# Designing a minibinder against a CHAD domain-containing protein

The target is a CHAD domain-containing protein from Mycobacteriaceae.

Target sequence: MSSRKRGRGSARHRASSKAASEQRLSQHRAVTWQVAELLRWDRAVHADVKDSVHQMRVTTRTIRSLLEASGATLGPVGDPSVTDELRWLATLLGRARDAEVLAERYTRTIDDLPMHLVRGPIRQRLSDACRREYSTGWQLSVSAMRSDRYFRLLEELRAVCAAAPPSSQRGAKRMVAAGYERVRKRVKAAGHADPAHRSAALHAIRKSAKRLRYTAAAVGAQSVSKAAADVQVLLGDHQDSVVSQAYLITQADDACAAGEDTFTYGLLYCMESDRAQRCEQGLDDCLKSLDAAVHGT

Starting binder: DDDDDKIKKLAKEMENLKKYIIHYIQFKYLQFKLALEESGKSSGLSEEEIEEEFIKKIAKDPDFPAALEELKELMEKYKKKKE

Folding the sequences together gives this model.
């Protein structure tokens, strides 16, 4: 057991350094493949092919993650970075995608309720509302993909793909340490946040954990990347529950104005509130695991 | 005036689809060249030979012929509205 640990430590250090170099080269080439995939999804989204908005958003976010991990930024002085433009595109696709996710979430949750607890036309109202949100998000996404801004993004991505792989001369260890310090700063701020700002404070932790996840992956710090991903997932689940609570309030208000029974909206709201609370209760353990990973225990 | 607006919309659609097709071909060509380098087959091929092989590959791509056909249909509609 102990000799395996020592031998592993030395061989793992050499293998980790070589793997990190190969991973950075592989990630640069992956950008080229992913942009070709993005353009395939472009046509599928225009035709409103099933699951195409989801897949295009995944592809867009993957390209952004690959570029952020490599530290690559392209653009003249004063122009938005390529990664900011990918964020813009992913946000537009996200509107339609979020509606799909909500529709599926409410269908599942309502199907699991005892029949006598499903009162009024809640199933149809939520389905219709989510369908309208999807259509709006889809139209905005298609319109964006016809815009000069979108084609400028494609041109910038081509320049990135045609250039030599980004330099790895930045201090990889400093990048991970800086990323972890950002997470710690956000966690500290969340502990001091008043109740009205707690959700926003937790969202800030999630964003910093996401950034650390991809930074750590790019430099081969896999245990840090996984622990940061666990924080990101937990707080993503929390954010989904908070967003759903707000959406349910709006839909319950609309249902009430229409003279519809609102009993079941209260049940769904409480179920989402419980999910958010469980995410908050699990946060300390995830943060402890991240701290342990960063400090190499 | 309504006809002028419809002609402008068709022209913009055509321009956007042309831009899409150009970008698609450029990225597929980069992808093709990377695949050749990884396989070791790029050694000894002229630039013209690489381009010829790419043309054969892109012709079989499922998405490129569809986009090109859509462009042809827009061009036909544009010609009819201009007449």
């Amino acid at each position: 057991m102990s000799s395996r640990k020592r031998g592993r430590g030395s061989a793992r250090h050499r293998a980790s350094s070589k793997a990190a170099s190969e991973q950075r080269l592989s990630q640069h080439r992956a950008v080229t493949w992913q942009v070709a995939e993005l353009l395939r999804w472009d046509r599928a989204v225009h035709a409103d092919v099933k699951d195409s908005v989801h897949q295009m958003r995944v592809t867009t976010r993957t390209i952004r993650s690959l570029l952020e991990a490599s530290g690559a930024t392209l653009g003249p002085v004063g122009d938005p970075s390529v990664t900011d433009e990918l964020r813009w595109l992913a946000t537009l696709l996200g509107r339609a995608r979020d509606a799909e996710v909500l529709a599926e979430r409410y269908t599942r949750t309502i199907d699991d309720l005892p029949m006598h607890l499903v009162r009024g036309p809640i199933r149809q109202r939520l389905s219709d509302a989510c369908r309208r949100e999807y259509s709006t998000g889809w139209q905005l996404s298609v319109s964006a993909m016809r815009s000069d801004r979108y084609f400028r993004l494609l041109e910038e991505l081509r320049a990135v793909c045609a250039a030599a792989p980004p330099s790895s001369q930045r201090g990889a260890k400093r990048m991970v340490a800086a990323g972890y310090e950002r997470v710690r700063k956000r966690v500290k701020a969340a502990g001091h946040a008043d109740p009205a700002h707690r959700s926003a404070a937790l969202h800030a932790i999630r964003k910093s954990a996401k950034r650390l996840r991809y930074t750590a992956a790019a430099v081969g710090a896999q245990s840090v990347s996984k622990a940061a991903a666990d924080v990101q997932v937990l707080l993503g689940d929390h954010q989904d529950s908070v967003v759903s609570q707000a959406y349910l309030i709006t839909q319950a208000d609309d249902a009430c104005a229409a003279g519809e029974d609102t009993f079941t909206y209260g049940l769904l709201y409480c179920m989402e509130s419980d999910r958010a609370q469980r995410c908050e209760q699990g946060l300390d353990d995830c943060l402890k695991s991240l701290d342990a990973a960063v400090h190499g225990t | 005036d309504d006809d002028d607006d419809k002609i402008k919309k068709l022209a913009k659609e055509m321009e956007n689809l042309k831009k899409y097709i150009i970008h698609y071909i450029q990225f597929k060509y980069l992808q093709f060249k990377l695949a050749l380098e990884e396989s070791g087959k790029s050694s000894g091929l002229s630039e013209e030979e690489i381009e010829e092989e790419f043309i054969k590959k892109i012709a079989k791509d499922p998405d490129f012929p569809a986009a090109l056909e859509e462009l042809k249909e827009l061009m036909e509609k544009y010609k009819k509205k201009k007449e």

All structures and binding outcomes here are predicted, not measured.

## The middle of the binder's first helix

What happens when H23F and L30F are made together in the starting binder, which serves as the initial template?

Predicted binding is improved. Binder His23 lies against target Leu154 and Glu155, and Phe23 keeps both while reaching Leu39 and Arg158. Two turns along, binder Leu30 touches target Cys161, whereas Phe30 also covers Thr32 and Ala162. Between them, binder Phe27 trades target Leu157 for Thr32 and Ala36.

The nonpolar rings probably cover this surface more fully, though neither replacement can be credited alone. Both are carried forward, and this mutant becomes the template.

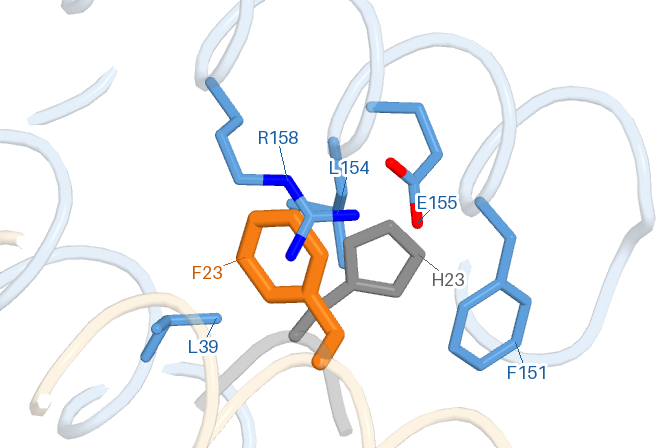
H23F is shown beside target Leu39, Phe151, Leu154, Glu155 and Arg158, with the old side chain gray, the new one orange and target residues blue. These views use one predicted model apiece and draw its polar contacts as dashes; the text goes by what most predictions agree on, which may be fewer bonds.

How does the template respond to Q31N, which keeps an amide but shortens the side chain by one carbon?

The predicted loss is large. Binder Gln31 rests on target Thr32, but with Asn31 the binder cannot be placed reliably on the target. Asparagine has less reach and suits helices less well, which may contribute, although the modest original contact does not explain so large an effect. Gln31 stays.

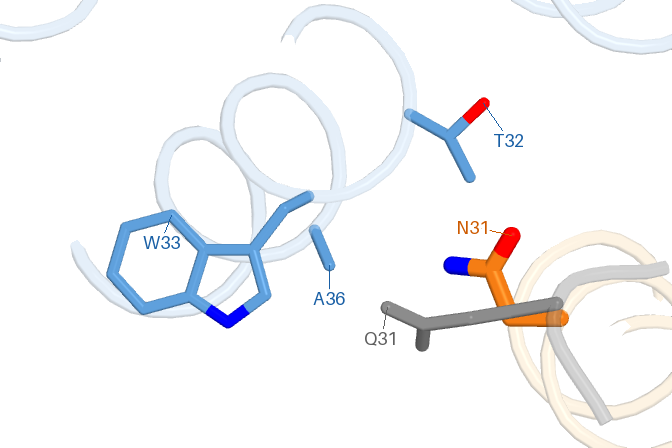
Q31N is shown with target Thr32, Trp33 and Ala36.

## Around target Asp148 and Phe151

What does K19V do, earlier in the same helix?

This mutant ranks far lower than the template. Binder Lys19 forms a salt bridge with target Asp148 and lies against Phe151, a natural fit for a hydrocarbon chain with a positive tip. Short, uncharged Val19 loses the bridge and only grazes that ring. Binder Phe23 also loses target Leu39, and binder Phe27 loses target Thr32. A new bridge from binder Lys12 to target Asp148 apparently cannot compensate.

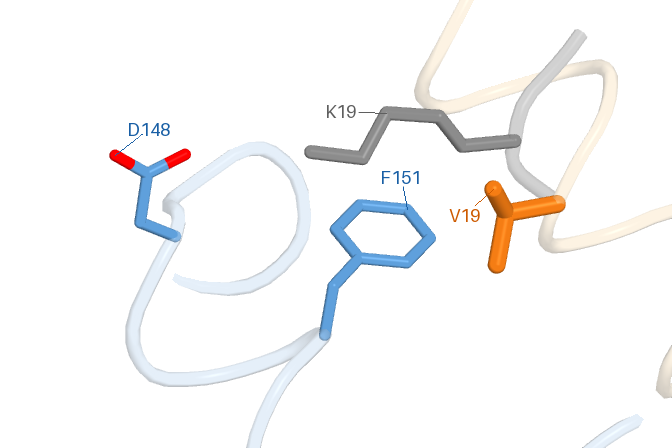
K19V is shown with target Asp148 and Phe151.

And what of K19E, which reverses the charge at that position?

Predicted binding is again greatly reduced. Binder Glu19 still touches target Phe151, but puts a negative charge near Asp148 in place of the salt bridge. The binder's rings at 23, 27 and 30 also give up some contact. Taken with valine, this suggests that the site favors a positive charge as well as reach. The template keeps Lys19.

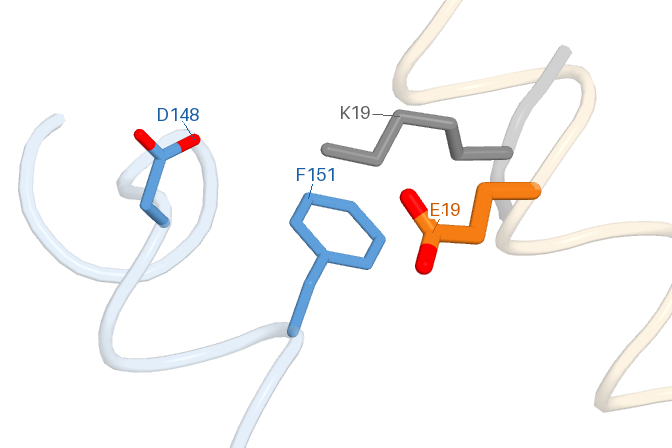
K19E appears beside target Asp148 and Phe151.

## Along the target helix from Thr32 to Arg43

How does Q31M fare when combined with D63S in the binder's third helix?

Predicted binding is essentially unchanged. Binder Met31 keeps glutamine's contact with target Thr32 and extends to Trp33 and Ala36, while binder Phe30 loses Thr32. Binder position 63 only brushes target Arg40, whether it holds aspartate or serine. Flexible, helix-friendly methionine seems tolerated in this pairing, but its wider contact brings no net gain. Neither replacement is kept.

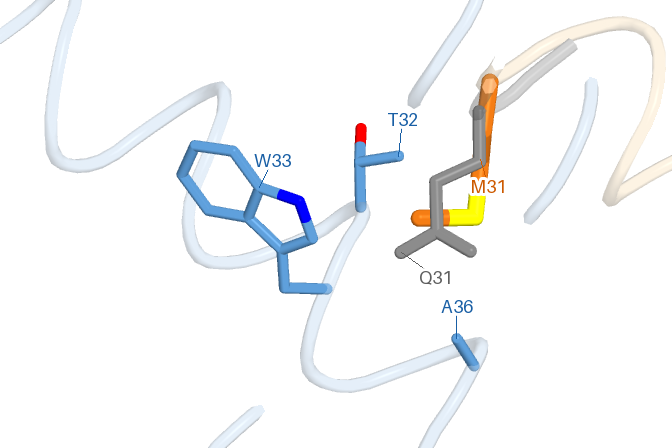
Q31M is shown with target Thr32, Trp33 and Ala36.

What follows from Y20D, which exchanges a first-helix ring for a small acid?

There is a large predicted loss. Binder Tyr20 hydrogen-bonds to the backbone of target Leu39 and nestles against Leu39, Asp42, Arg43 and Phe151. With Asp20, no dependable binding arrangement emerges. Aspartate probably cannot fill the space or supply that hydrogen bond, and target Asp42 may repel it.

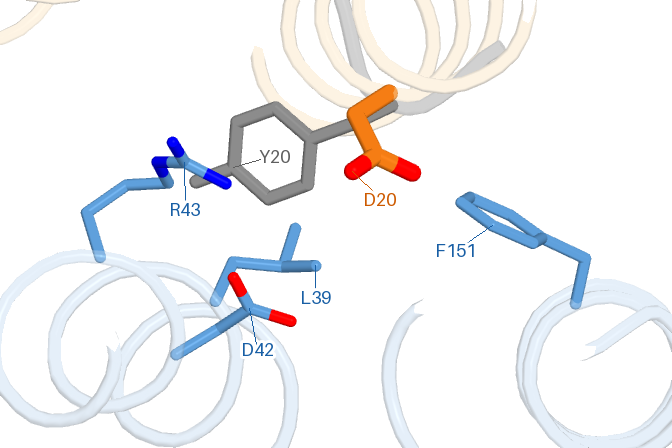
Y20D is overlaid on the template's pose, with target Leu39, Asp42, Arg43 and Phe151.

Where does a mutant carrying K12Y and Q31F, far apart on the first helix, rank?

It falls far below the template. Binder Lys12 has no stable partner, whereas Tyr12 touches target Ser147 and Asp148 and hydrogen-bonds to the latter's backbone. Binder Phe31 adds target Trp33 and Ala36 to Thr32, as methionine does. Further contacts form elsewhere, but binder Lys19 loses its bridge to target Asp148.

Tyrosine may disturb that bridge, or a rigid ring may fit poorly at 31, and the two effects cannot be separated. More contacts do not guarantee better predicted binding.

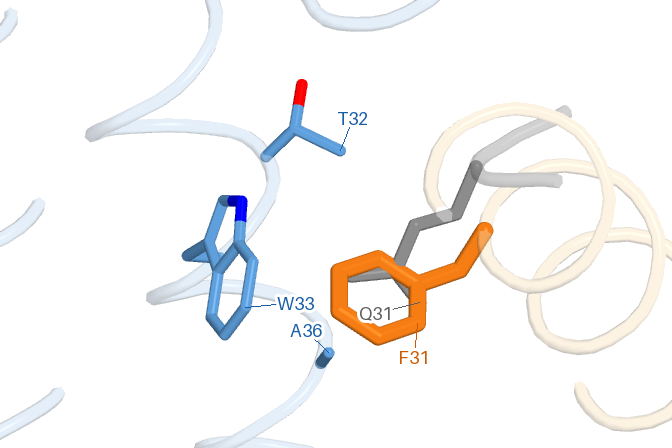
Q31F is shown with target Thr32, Trp33 and Ala36.

What is the effect of enlarging a mid-helix ring with F27W?

Predicted binding is reduced. Binder Phe27 sits among target Thr32, Val35, Ala36, Leu39, Arg158 and Cys161. Trp27 retains all of these and adds a hydrogen bond to the Thr32 backbone, so the contacts do not account for the loss. This largely nonpolar pocket may simply suit the smaller ring, which is retained.

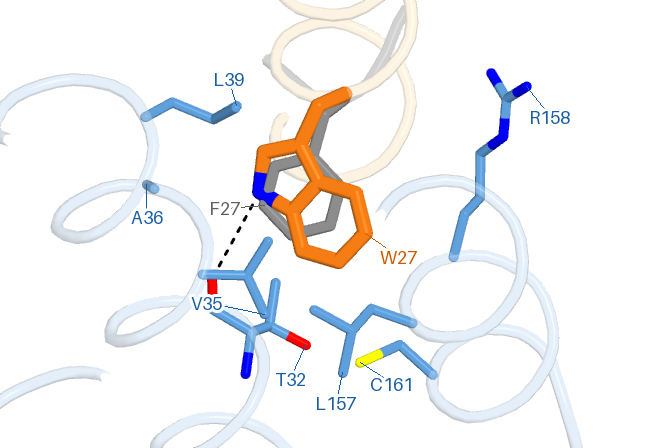
F27W is shown among target Thr32, Val35, Ala36, Leu39, Leu157, Arg158 and Cys161.

## Behind and on the first helix's binding face

How does M14I, near the beginning of the first helix, compare with the template?

The mutant ranks lower. Neither methionine nor isoleucine at binder position 14 touches the target consistently. Even so, binder Lys19 loses its bridge to target Asp148, and binder Gln31 and Glu38 lose their packing against target Thr32 and Arg29, respectively. The branched side chain may alter how the binder's own helices fit together, shifting the interface indirectly.

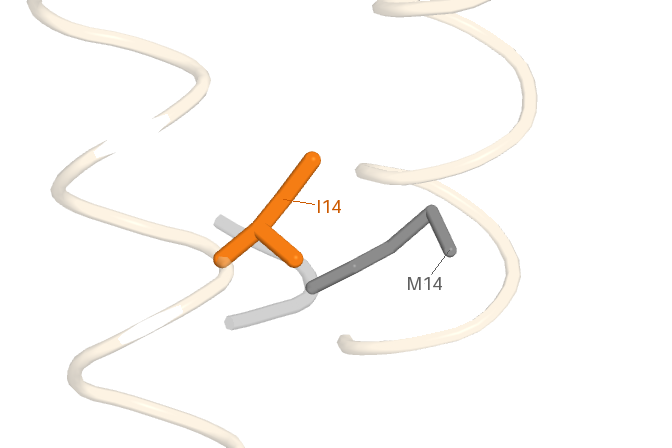
M14I is shown with no target residue near enough to be drawn.

What results from pairing K19R with F27N?

Predicted binding drops sharply. Binder Arg19 preserves lysine's bridge to target Asp148 and its contact with Phe151. Binder Asn27, however, touches only target Leu39 in the pocket that phenylalanine fills. A small polar group in that nonpolar space is the likelier cause, although K19R is not tested alone. The template keeps Lys19 and Phe27.

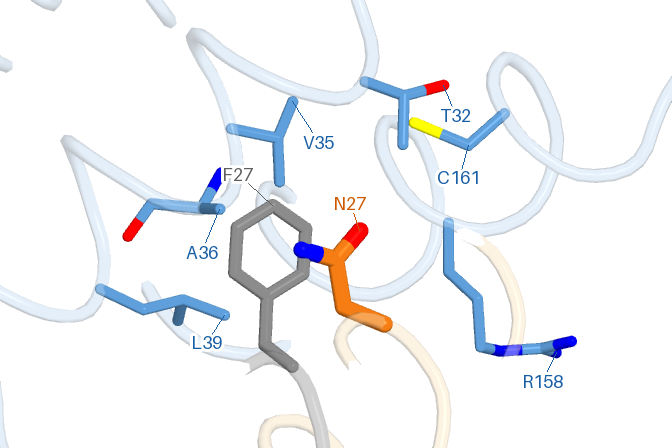
F27N is shown among target Thr32, Val35, Ala36, Leu39, Arg158 and Cys161.

## Near the target's arginines

What happens when E70S removes a charge from the binder's third helix?

The ranking is about the same. Binder Glu70 forms a salt bridge with target Arg43, while Ser70 makes no lasting target contact. This bridge appears dispensable, perhaps because water can satisfy the charges about as well. With no predicted gain, the replacement is not adopted.

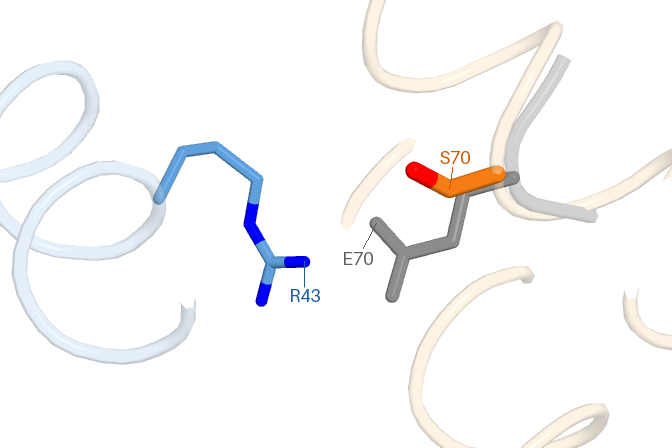
E70S is shown with target Arg43.

How do F23G and F30Q together affect the design?

They bring a large predicted loss. In the template, binder Phe23 covers target Leu39, Leu154, Glu155 and Arg158, and binder Phe30 covers target Thr32, Cys161 and Ala162. The mutant has no trustworthy position on the target. Removing both rings probably sacrifices much nonpolar packing, and glycine may also loosen the first helix, but each replacement's share is unknown.

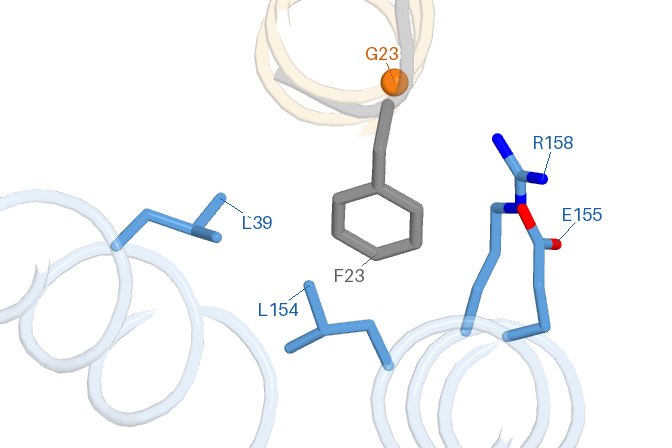
F23G is overlaid on the template's pose, with target Leu39, Leu154, Glu155 and Arg158.

What do L34W and E38P do toward the far end of the first helix?

Together they reduce predicted binding. Binder Leu34 touches target Thr32, whereas Trp34 leans on Arg29 instead. Binder Glu38 lies against target Arg29 and forms a salt bridge with it, and Pro38 does neither. Proline also lacks the backbone hydrogen needed for helical bonding. The lost bridge, a distorted helix or tryptophan's bulk could each contribute, and neither replacement is kept.

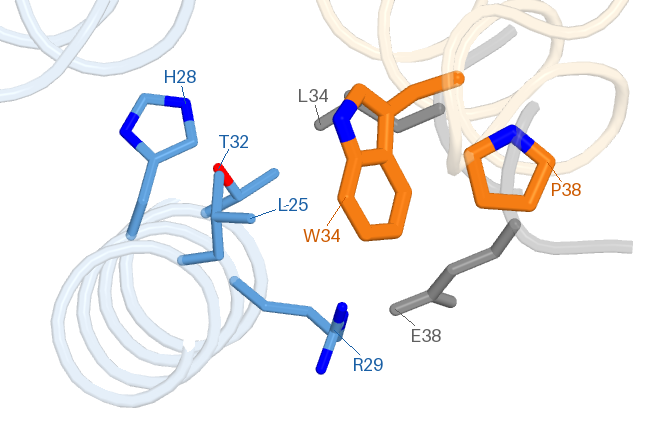
L34W and E38P are shown with target Leu25, His28, Arg29 and Thr32.

What comes of lengthening a third-helix acid with D63E?

Predicted binding stays about level. Binder Asp63 hardly reaches target Arg40, while the longer Glu63 settles against it. The added contact seems to count for little, in keeping with the unchanged outcome of the mutant containing D63S. The template retains Asp63.

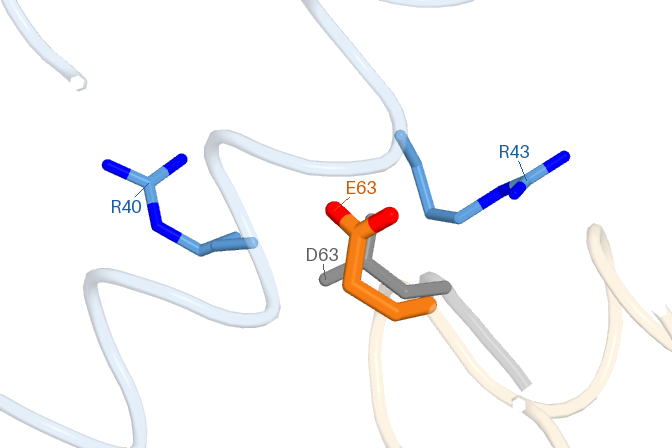
D63E is shown with target Arg40 and Arg43.

How does Y20W, an exchange of one first-helix aromatic for another, fare?

It gives a predicted gain. Like tyrosine, binder Trp20 hydrogen-bonds to the backbone of target Leu39 and contacts Leu39, Asp42 and Arg43, though it no longer touches Phe151. Binder Asn16 moves its hydrogen bond from the backbone of target Arg146 to that of Met145.

These contacts do not clearly explain the gain. The broader indole may fit the surface more snugly while still donating a hydrogen bond. This mutant becomes the template.

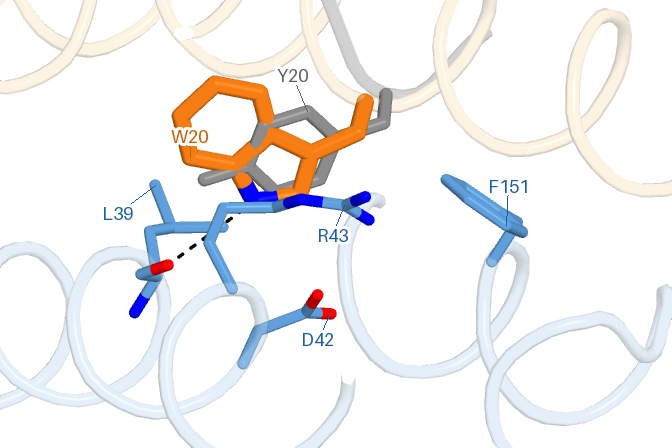
Y20W is shown with target Leu39, Asp42, Arg43 and Phe151.

## The whole interface

The best design overall carries Y20W, H23F and L30F. It ranks far higher than the starting binder, and its interface is predicted with confidence.

Final binder: DDDDDKIKKLAKEMENLKKWIIFYIQFKYFQFKLALEESGKSSGLSEEEIEEEFIKKIAKDPDFPAALEELKELMEKYKKKKE

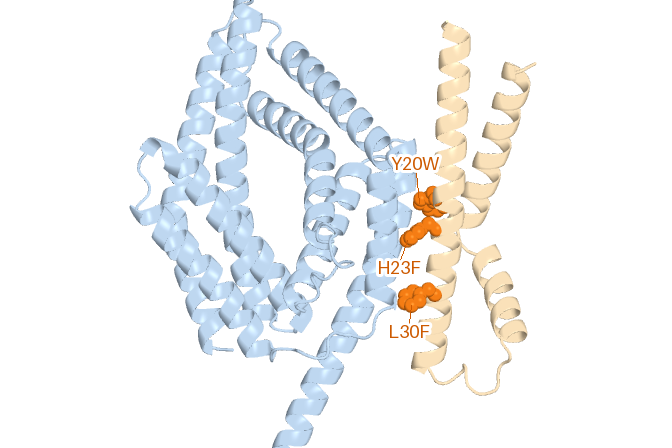
The final complex is shown with the target pale blue, the binder pale orange and the side chains that differ from the start as orange spheres.

The predictions favor an aromatic stripe along the binder's first helix. Position 20 suits a large ring that can donate a hydrogen bond to the backbone of target Leu39, with tryptophan preferred to tyrosine. Phenylalanines at 23 and 30 are favored as a pair, and at 27 phenylalanine outranks tryptophan. Beside this stripe, binder position 19 suits a long, positive side chain facing target Asp148 and Phe151, while 31 accepts glutamine and apparently methionine. Binder positions 63 and 70 seem more forgiving.

The predictions disfavor small or polar replacements for the rings, valine or glutamate at 19, asparagine at 31, and isoleucine at 14, even though that position lies off the interface. They also argue against combining K12Y with Q31F, or L34W with E38P.